Interviewer: The target is the divalent-cation tolerance protein CutA from Hyphomicrobium: MSTNDKPPSRDIEEEPATPAGDVVMIYATFPDRSAALALGRELVEQGLAGCINVLPAMTSIYVWKGETETAEEAVLIAKLSRQGADRAVAHIVANHPYETPAVLVVPVVGGSSDYLNWVVGGTRP

The starting nanobody, numbered sequentially along its chain, is: QVQLQESGGGLVQAGGSLRLSCAVSGITFSDLMMYWYRQAPGKQRELVAIIGPKGKTLYADSAKGRFTISRDNTKNTVYLQMDNLKPEDTAVYYCNALRRRRRYWGQGTQVTVSS

Designer: Every structure and every effect on binding here is computed, not measured.

Interviewer: What happens with the nanobody's Met33 to Leu and Tyr35 to Asn, both in CDR1?

Designer: This variant badly underperforms the starting design in silico, with no reliable pose. Met33 lay against the target's Pro31, Pro97 and Tyr98, while Tyr35 touched and hydrogen-bonded to the target's Asp32. The shorter asparagine may not reach that far, but either swap could be responsible. The start remains the incumbent.

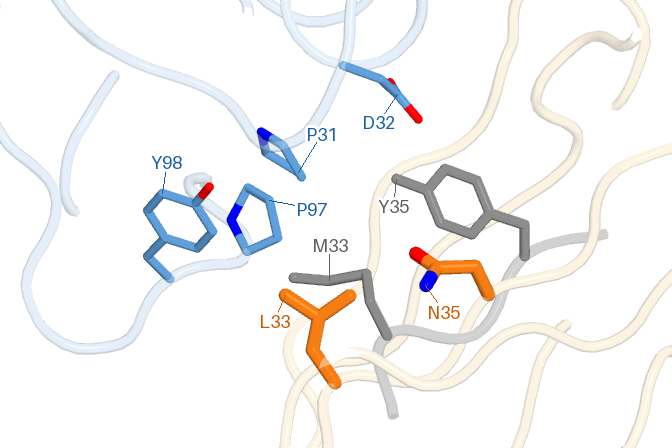
Met33 to Leu and Tyr35 to Asn, with old side chains gray, new ones orange, and target Pro31, Asp32, Pro97 and Tyr98 blue. These views use one predicted model apiece and draw its polar contacts as dashes; only those that persist from model to model count as bonds in the text.

Interviewer: And Lys54 to Val in CDR2, with Leu98 to Lys in CDR3?

Designer: The pair outperforms in silico and becomes the incumbent. Leu98 only grazed the target's Pro31 and Asp32, whereas lysine hydrogen-bonds to the backbone of Pro31 and Glu72. Val54 keeps the contact with target Glu99, though the binder's Lys56 loses its own. An amine reaching backbone carbonyls is a plausible source of the gain, but neither swap is isolated.

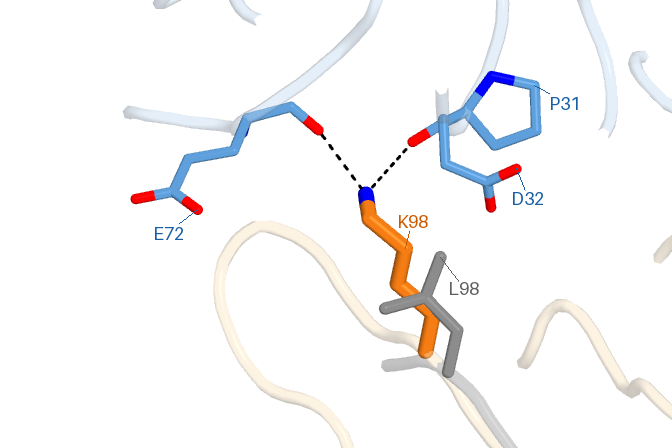
Leu98 to Lys beside target Pro31, Asp32 and Glu72.

Interviewer: What about Pro53 to Thr in CDR2?

Designer: It ties with the incumbent in silico and is not kept. Proline just brushed target Pro97, and threonine makes no lasting contact, so little seems to be at stake. The binder's Asp61 also comes near the like-charged target Glu42.

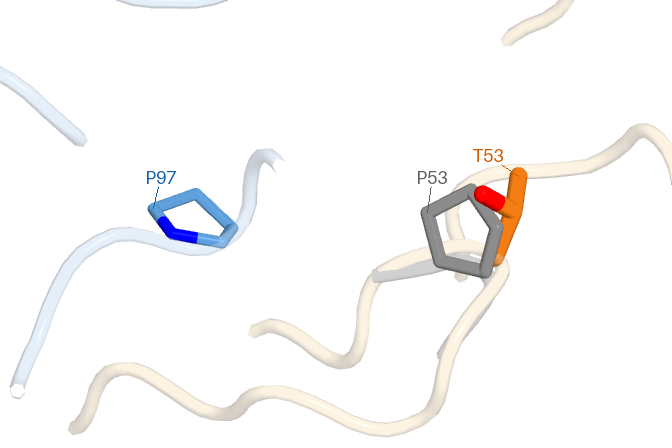
Pro53 to Thr near target Pro97.

Interviewer: How does Arg103 to Gln in CDR3 fare?

Designer: It underperforms heavily in silico, so Arg103 stays. Arginine formed a salt bridge with target Asp32, while neutral glutamine finds no stable partner. The binder's Lys98 and Arg101 also lose their contacts with target Glu72, suggesting that the bridge helps position the whole loop.

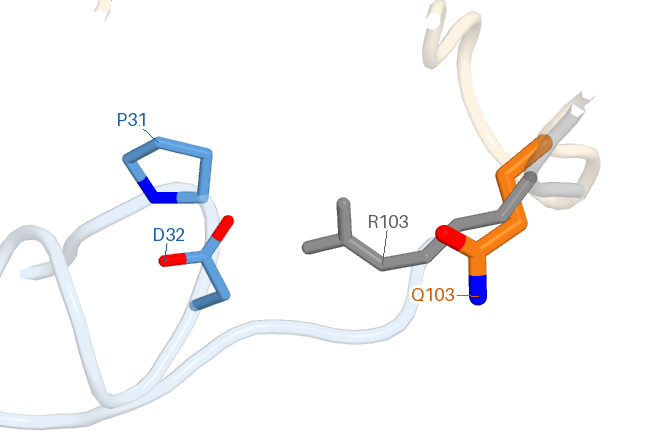
Arg103 to Gln near target Pro31 and Asp32.

Interviewer: What of Tyr35 to Ile, with Tyr59 to Ser in CDR2?

Designer: The variant underperforms by a wide margin in silico and is dropped. Isoleucine has no hydroxyl and hardly reaches target Asp32, although the binder's Tyr37 picks up a hydrogen bond there. The binder's Lys98 trades its bond to the target's Pro31 backbone for simple packing. Position 59 is peripheral before and after, so I suspect the loss of Tyr35.

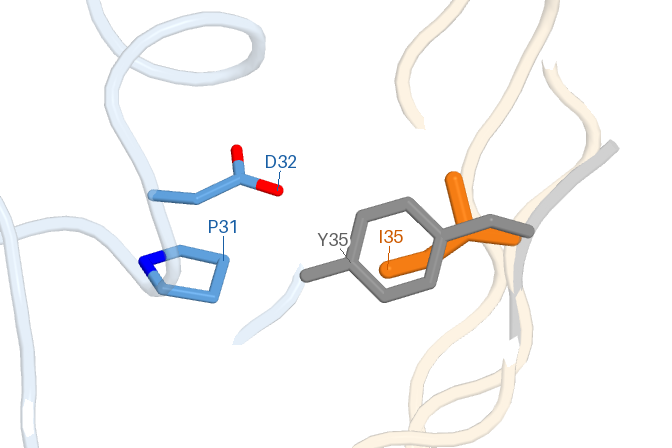
Tyr35 to Ile beside target Pro31 and Asp32.

Interviewer: And Val54 to Arg, with Arg101 to Met in CDR3?

Designer: In silico it is level with the incumbent, which stays. Arg54 rests on target Glu99 as valine did, and the binder's Lys56 regains contact there. Met101 retains the target's Ala71 and Glu72 but gives up Thr70. Both swaps may be harmless, or their effects may cancel.

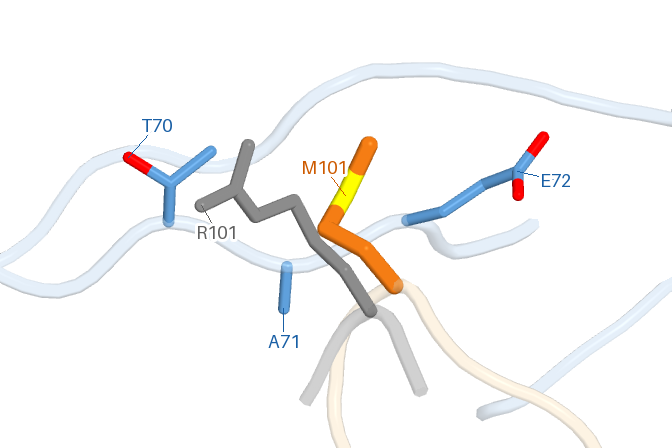
Arg101 to Met beside target Thr70, Ala71 and Glu72.

Interviewer: What do Tyr59 to Phe and Lys98 to Arg do?

Designer: Together they strongly underperform in silico and are discarded. Phe59 skims target Ala38 just as tyrosine did. Arg98 keeps both backbone hydrogen bonds and adds packing against target Pro31. Elsewhere, the binder's Lys56 loses its packing on target His96, and its Arg101 loses Glu72. The bulkier arginine might displace the binder a little, but these contacts hardly explain so large a drop.

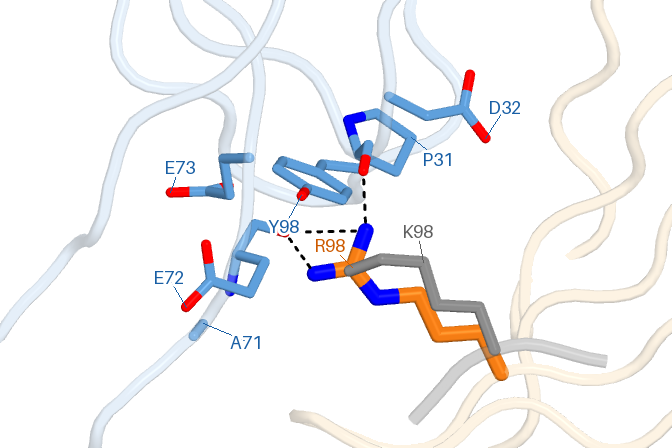
Lys98 to Arg among target Pro31, Asp32, Ala71, Glu72, Glu73 and Tyr98.

Interviewer: How about Val54 to Arg with Arg100 to Leu in CDR3?

Designer: This one outperforms in silico, and both swaps enter the incumbent. Arg100 only skirted the target strand from Glu69 to Glu72. Leucine settles against Glu69 and Ala71, and its backbone hydrogen-bonds to that of Glu72. Arg54 still touches target Glu99, and the binder's Lys56 recovers that contact. Since Arg54 brought no gain alongside Met101, a compact nonpolar group seated on the strand is the likelier cause.

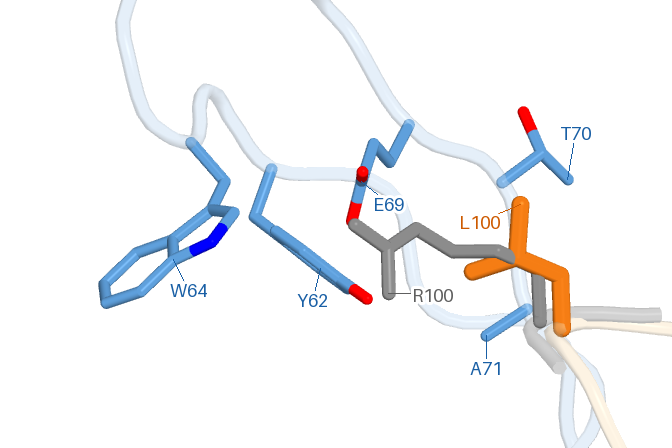
Arg100 to Leu among target Tyr62, Trp64, Glu69, Thr70 and Ala71.

Interviewer: What follows from Tyr35 to Lys with Lys98 to His?

Designer: The variant underperforms severely in silico, yielding no trustworthy complex, and is set aside. It replaces both the ring that bonded to target Asp32 and the amine that bonded to the backbone of Pro31 and Glu72. Histidine is shorter than lysine and mostly uncharged, so it may be a poor substitute, though the two effects cannot be separated here.

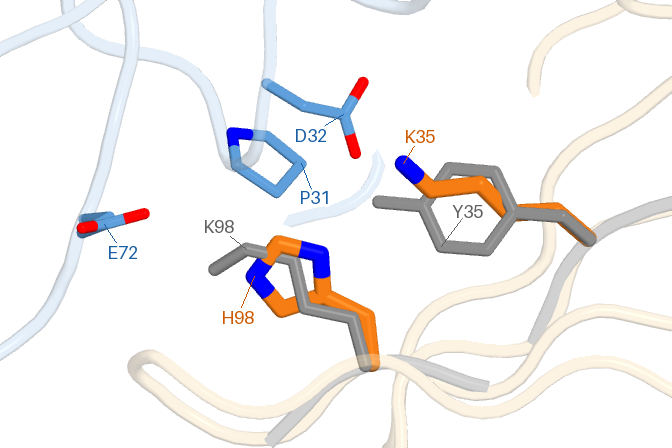
Lys98 to His and Tyr35 to Lys, laid onto the incumbent's pose near target Pro31, Asp32 and Glu72.

Interviewer: And Arg54 to Leu with Leu100 to Gly?

Designer: It underperforms in silico, and the incumbent holds. Leu54 still meets target Glu99. Glycine, lacking a side chain, loses the packing on target Glu69 and Ala71 as well as the backbone bond to Glu72, which probably accounts for the decline. The binder's Tyr37 also loses its hydrogen bond to target Ser34.

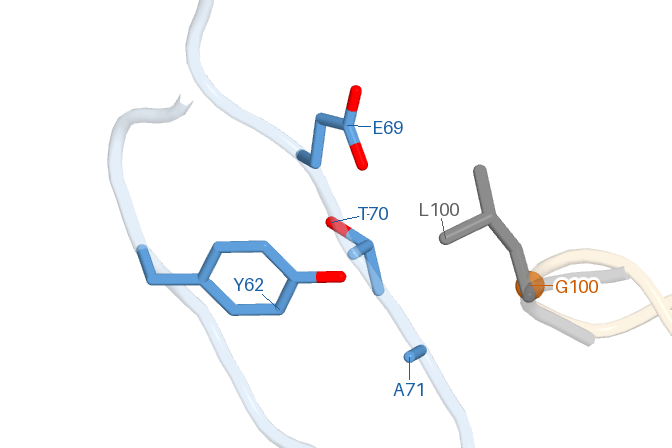
Leu100 to Gly near target Tyr62, Glu69, Thr70 and Ala71.

Interviewer: What about Leu58 to Tyr in CDR2, with Leu100 to Tyr?

Designer: The pair greatly underperforms in silico, with no dependable pose, so both leucines stay. Leu58 sat in a nonpolar patch made by the target's Ala35, Ala38, Leu39 and Pro97, and Leu100 lay along the strand. A large ring with a polar tip may crowd either site.

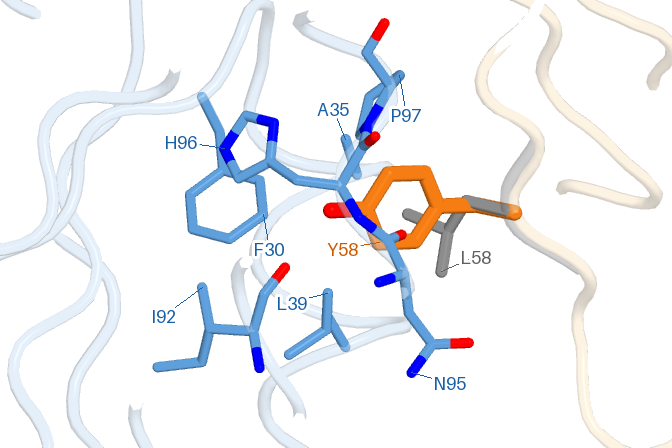
Leu58 to Tyr, laid onto the incumbent's pose among target Phe30, Ala35, Leu39, Ile92, Asn95, His96 and Pro97.

Interviewer: How do Lys98 to Glu and Arg99 to Asn, both in CDR3, turn out?

Designer: They underperform drastically in silico and are rejected, as no convincing complex emerges. Glutamate cannot donate lysine's hydrogen bonds and would bring negative charge near the target's Asp32 and Glu72. Asparagine cannot maintain the salt bridge from Arg99 to target Glu69. Either change could be costly on such an acidic surface.

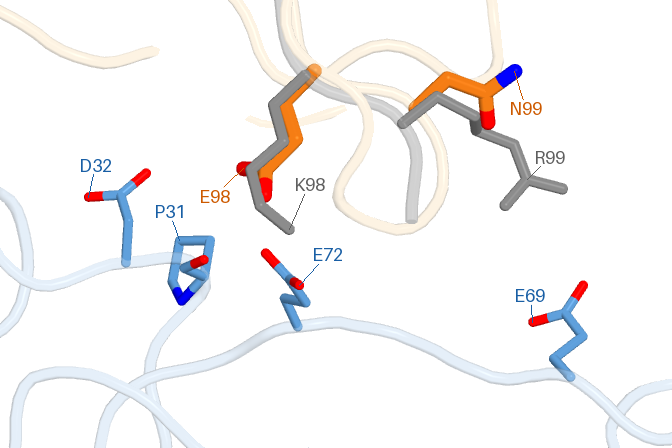
Lys98 to Glu and Arg99 to Asn, laid onto the incumbent's pose near target Pro31, Asp32, Glu69 and Glu72.

Interviewer: And Lys56 to Arg with Leu58 to Gly, both in CDR2?

Designer: In silico this far underperforms the incumbent, with no credible pose, and is not kept. Lys56 hydrogen-bonded to the backbone of the target's Val93, His96 and Tyr98 at the end of a helix. Arginine's broad, flat tip may not fit there, and glycine would leave the nonpolar patch uncovered. The blame cannot be divided.

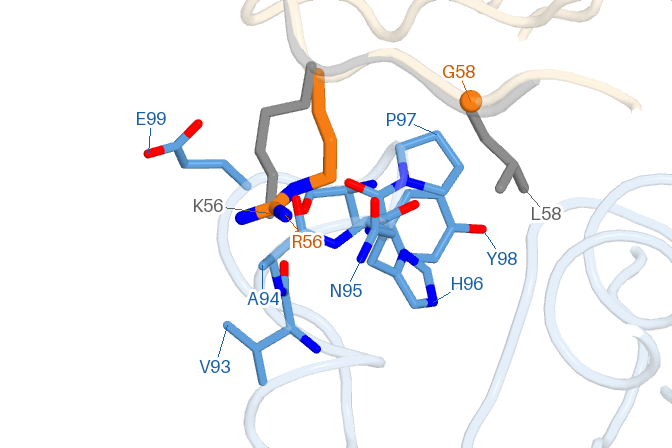
Lys56 to Arg and Leu58 to Gly, laid onto the incumbent's pose beside target Val93 through Glu99.

Interviewer: What happens with Met33 to Ile and Leu100 to Arg?

Designer: The variant underperforms sharply in silico, leaving the incumbent unchanged. Ile33 keeps the target's Pro31 and Tyr98 but loses Pro97, as do the binder's Lys56 and Leu58. Arg100 forms a salt bridge with target Glu69 while surrendering Ala71 and the backbone bond to Glu72. The binder's Arg54 gains a bridge to target Glu99 too. Apparently the added charge pairs do not make up for the lost fit.

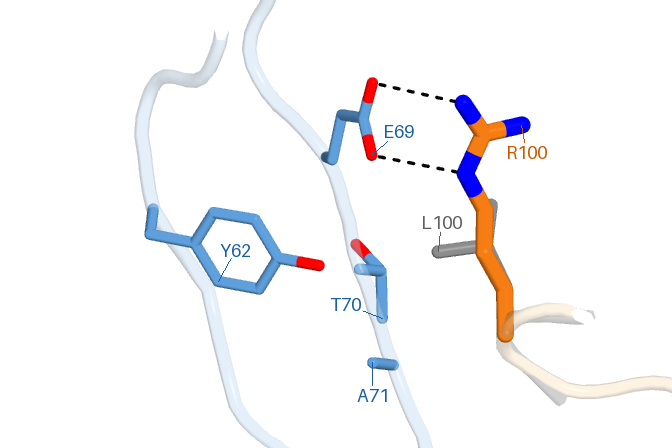
Leu100 to Arg near target Tyr62, Glu69, Thr70 and Ala71.

Interviewer: And Leu100 to Ile alone?

Designer: It underperforms by a long way in silico, so leucine stays. Isoleucine keeps only target Glu69, losing Ala71 and the backbone bond. The binder's Arg101 lets go of target Ala71 and Glu72, and its Tyr37 loses the bond to Ser34. The two side chains are equal in size, so branching next to the backbone probably keeps the loop from lying against the strand.

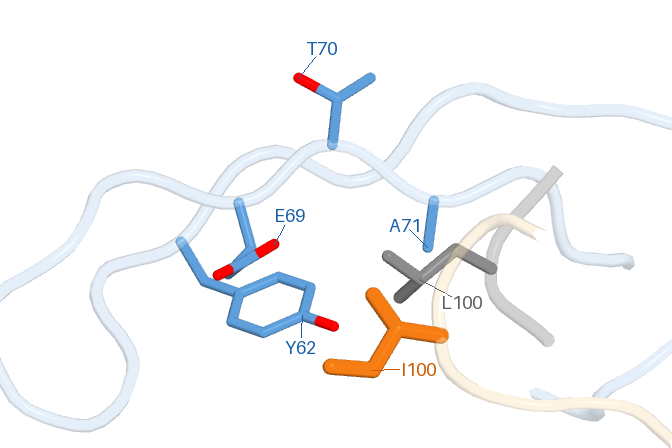
Leu100 to Ile near target Tyr62, Glu69, Thr70 and Ala71.

Interviewer: What does Met33 to Leu do alone?

Designer: It outperforms in silico and becomes the incumbent. Leucine retains the target's Pro31 and Tyr98 but not Pro97, while the binder's Leu58 and Lys64 lose packing on target Ala38 and Glu42, respectively. The contacts do not explain the gain. The result does point to Asn35 as the problem in the first variant, although other positions have changed since.

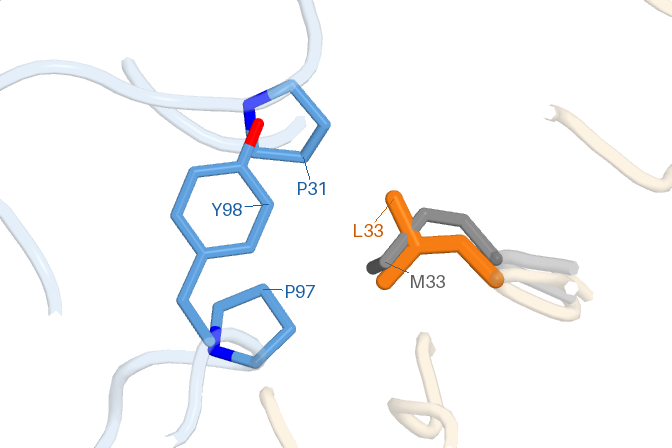
Met33 to Leu beside target Pro31, Pro97 and Tyr98.

Interviewer: And Tyr35 to Lys alone?

Designer: It underperforms steeply in silico, with no reliable pose, and Tyr35 stays. Lysine could in principle pair with target Asp32, but opposite charge seems no substitute for a rigid ring that both packs and hydrogen-bonds. This swap could by itself account for the earlier result with His98.

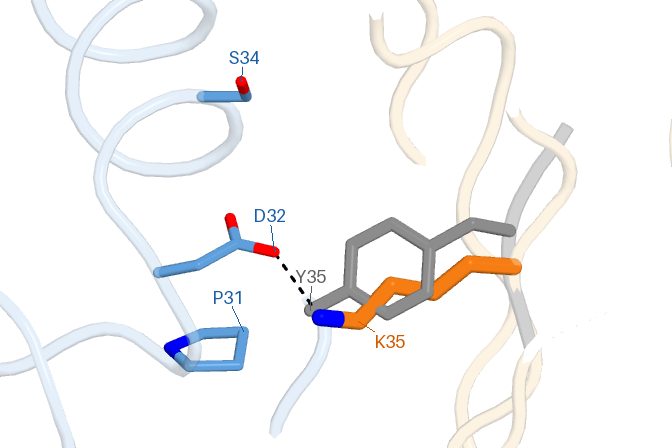
Tyr35 to Lys near target Pro31, Asp32 and Ser34.

Interviewer: Which design is best overall?

Designer: The one carrying Leu33, Arg54, Lys98 and Leu100. It far outperforms the start in silico, with a confidently predicted interface: QVQLQESGGGLVQAGGSLRLSCAVSGITFSDLLMYWYRQAPGKQRELVAIIGPRGKTLYADSAKGRFTISRDNTKNTVYLQMDNLKPEDTAVYYCNAKRLRRRYWGQGTQVTVSS

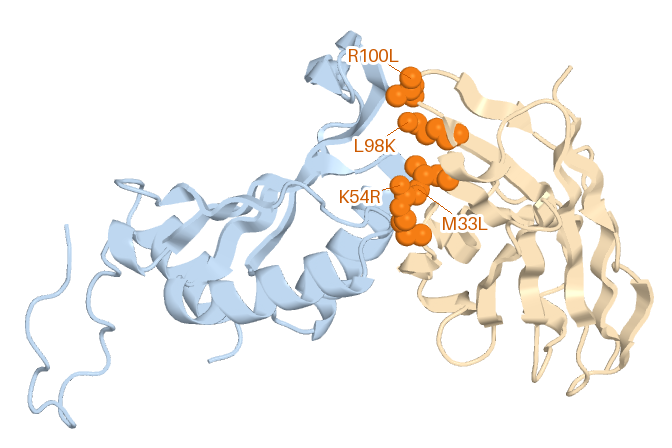
The final complex, with the target pale blue, the binder pale orange and side chains that differ from the start as orange spheres.

Interviewer: What does this target want from a binder?

Designer: The predictions favor engaging the target's Asp32 with both a tyrosine at binder position 35 and an arginine at 103. They favor lysines at 56 and 98 to bond with exposed target backbone, and Arg99 opposite target Glu69, although those positions changed only in pairs. Leucine suits three binder sites: 33 against the target's Pro31 and Tyr98, 58 on the patch around Ala35, Leu39 and Pro97, and 100 along the strand at Glu69 and Ala71. Binder positions 53 and 54 look more tolerant.

They argue against replacing Tyr35, neutralizing Arg103 or putting isoleucine at 100, and more tentatively against an acid at 98 or glycine or tyrosine at 58 and 100. The target's surface is acidic, but extra positive charge is expected to help only where the side chain also fits.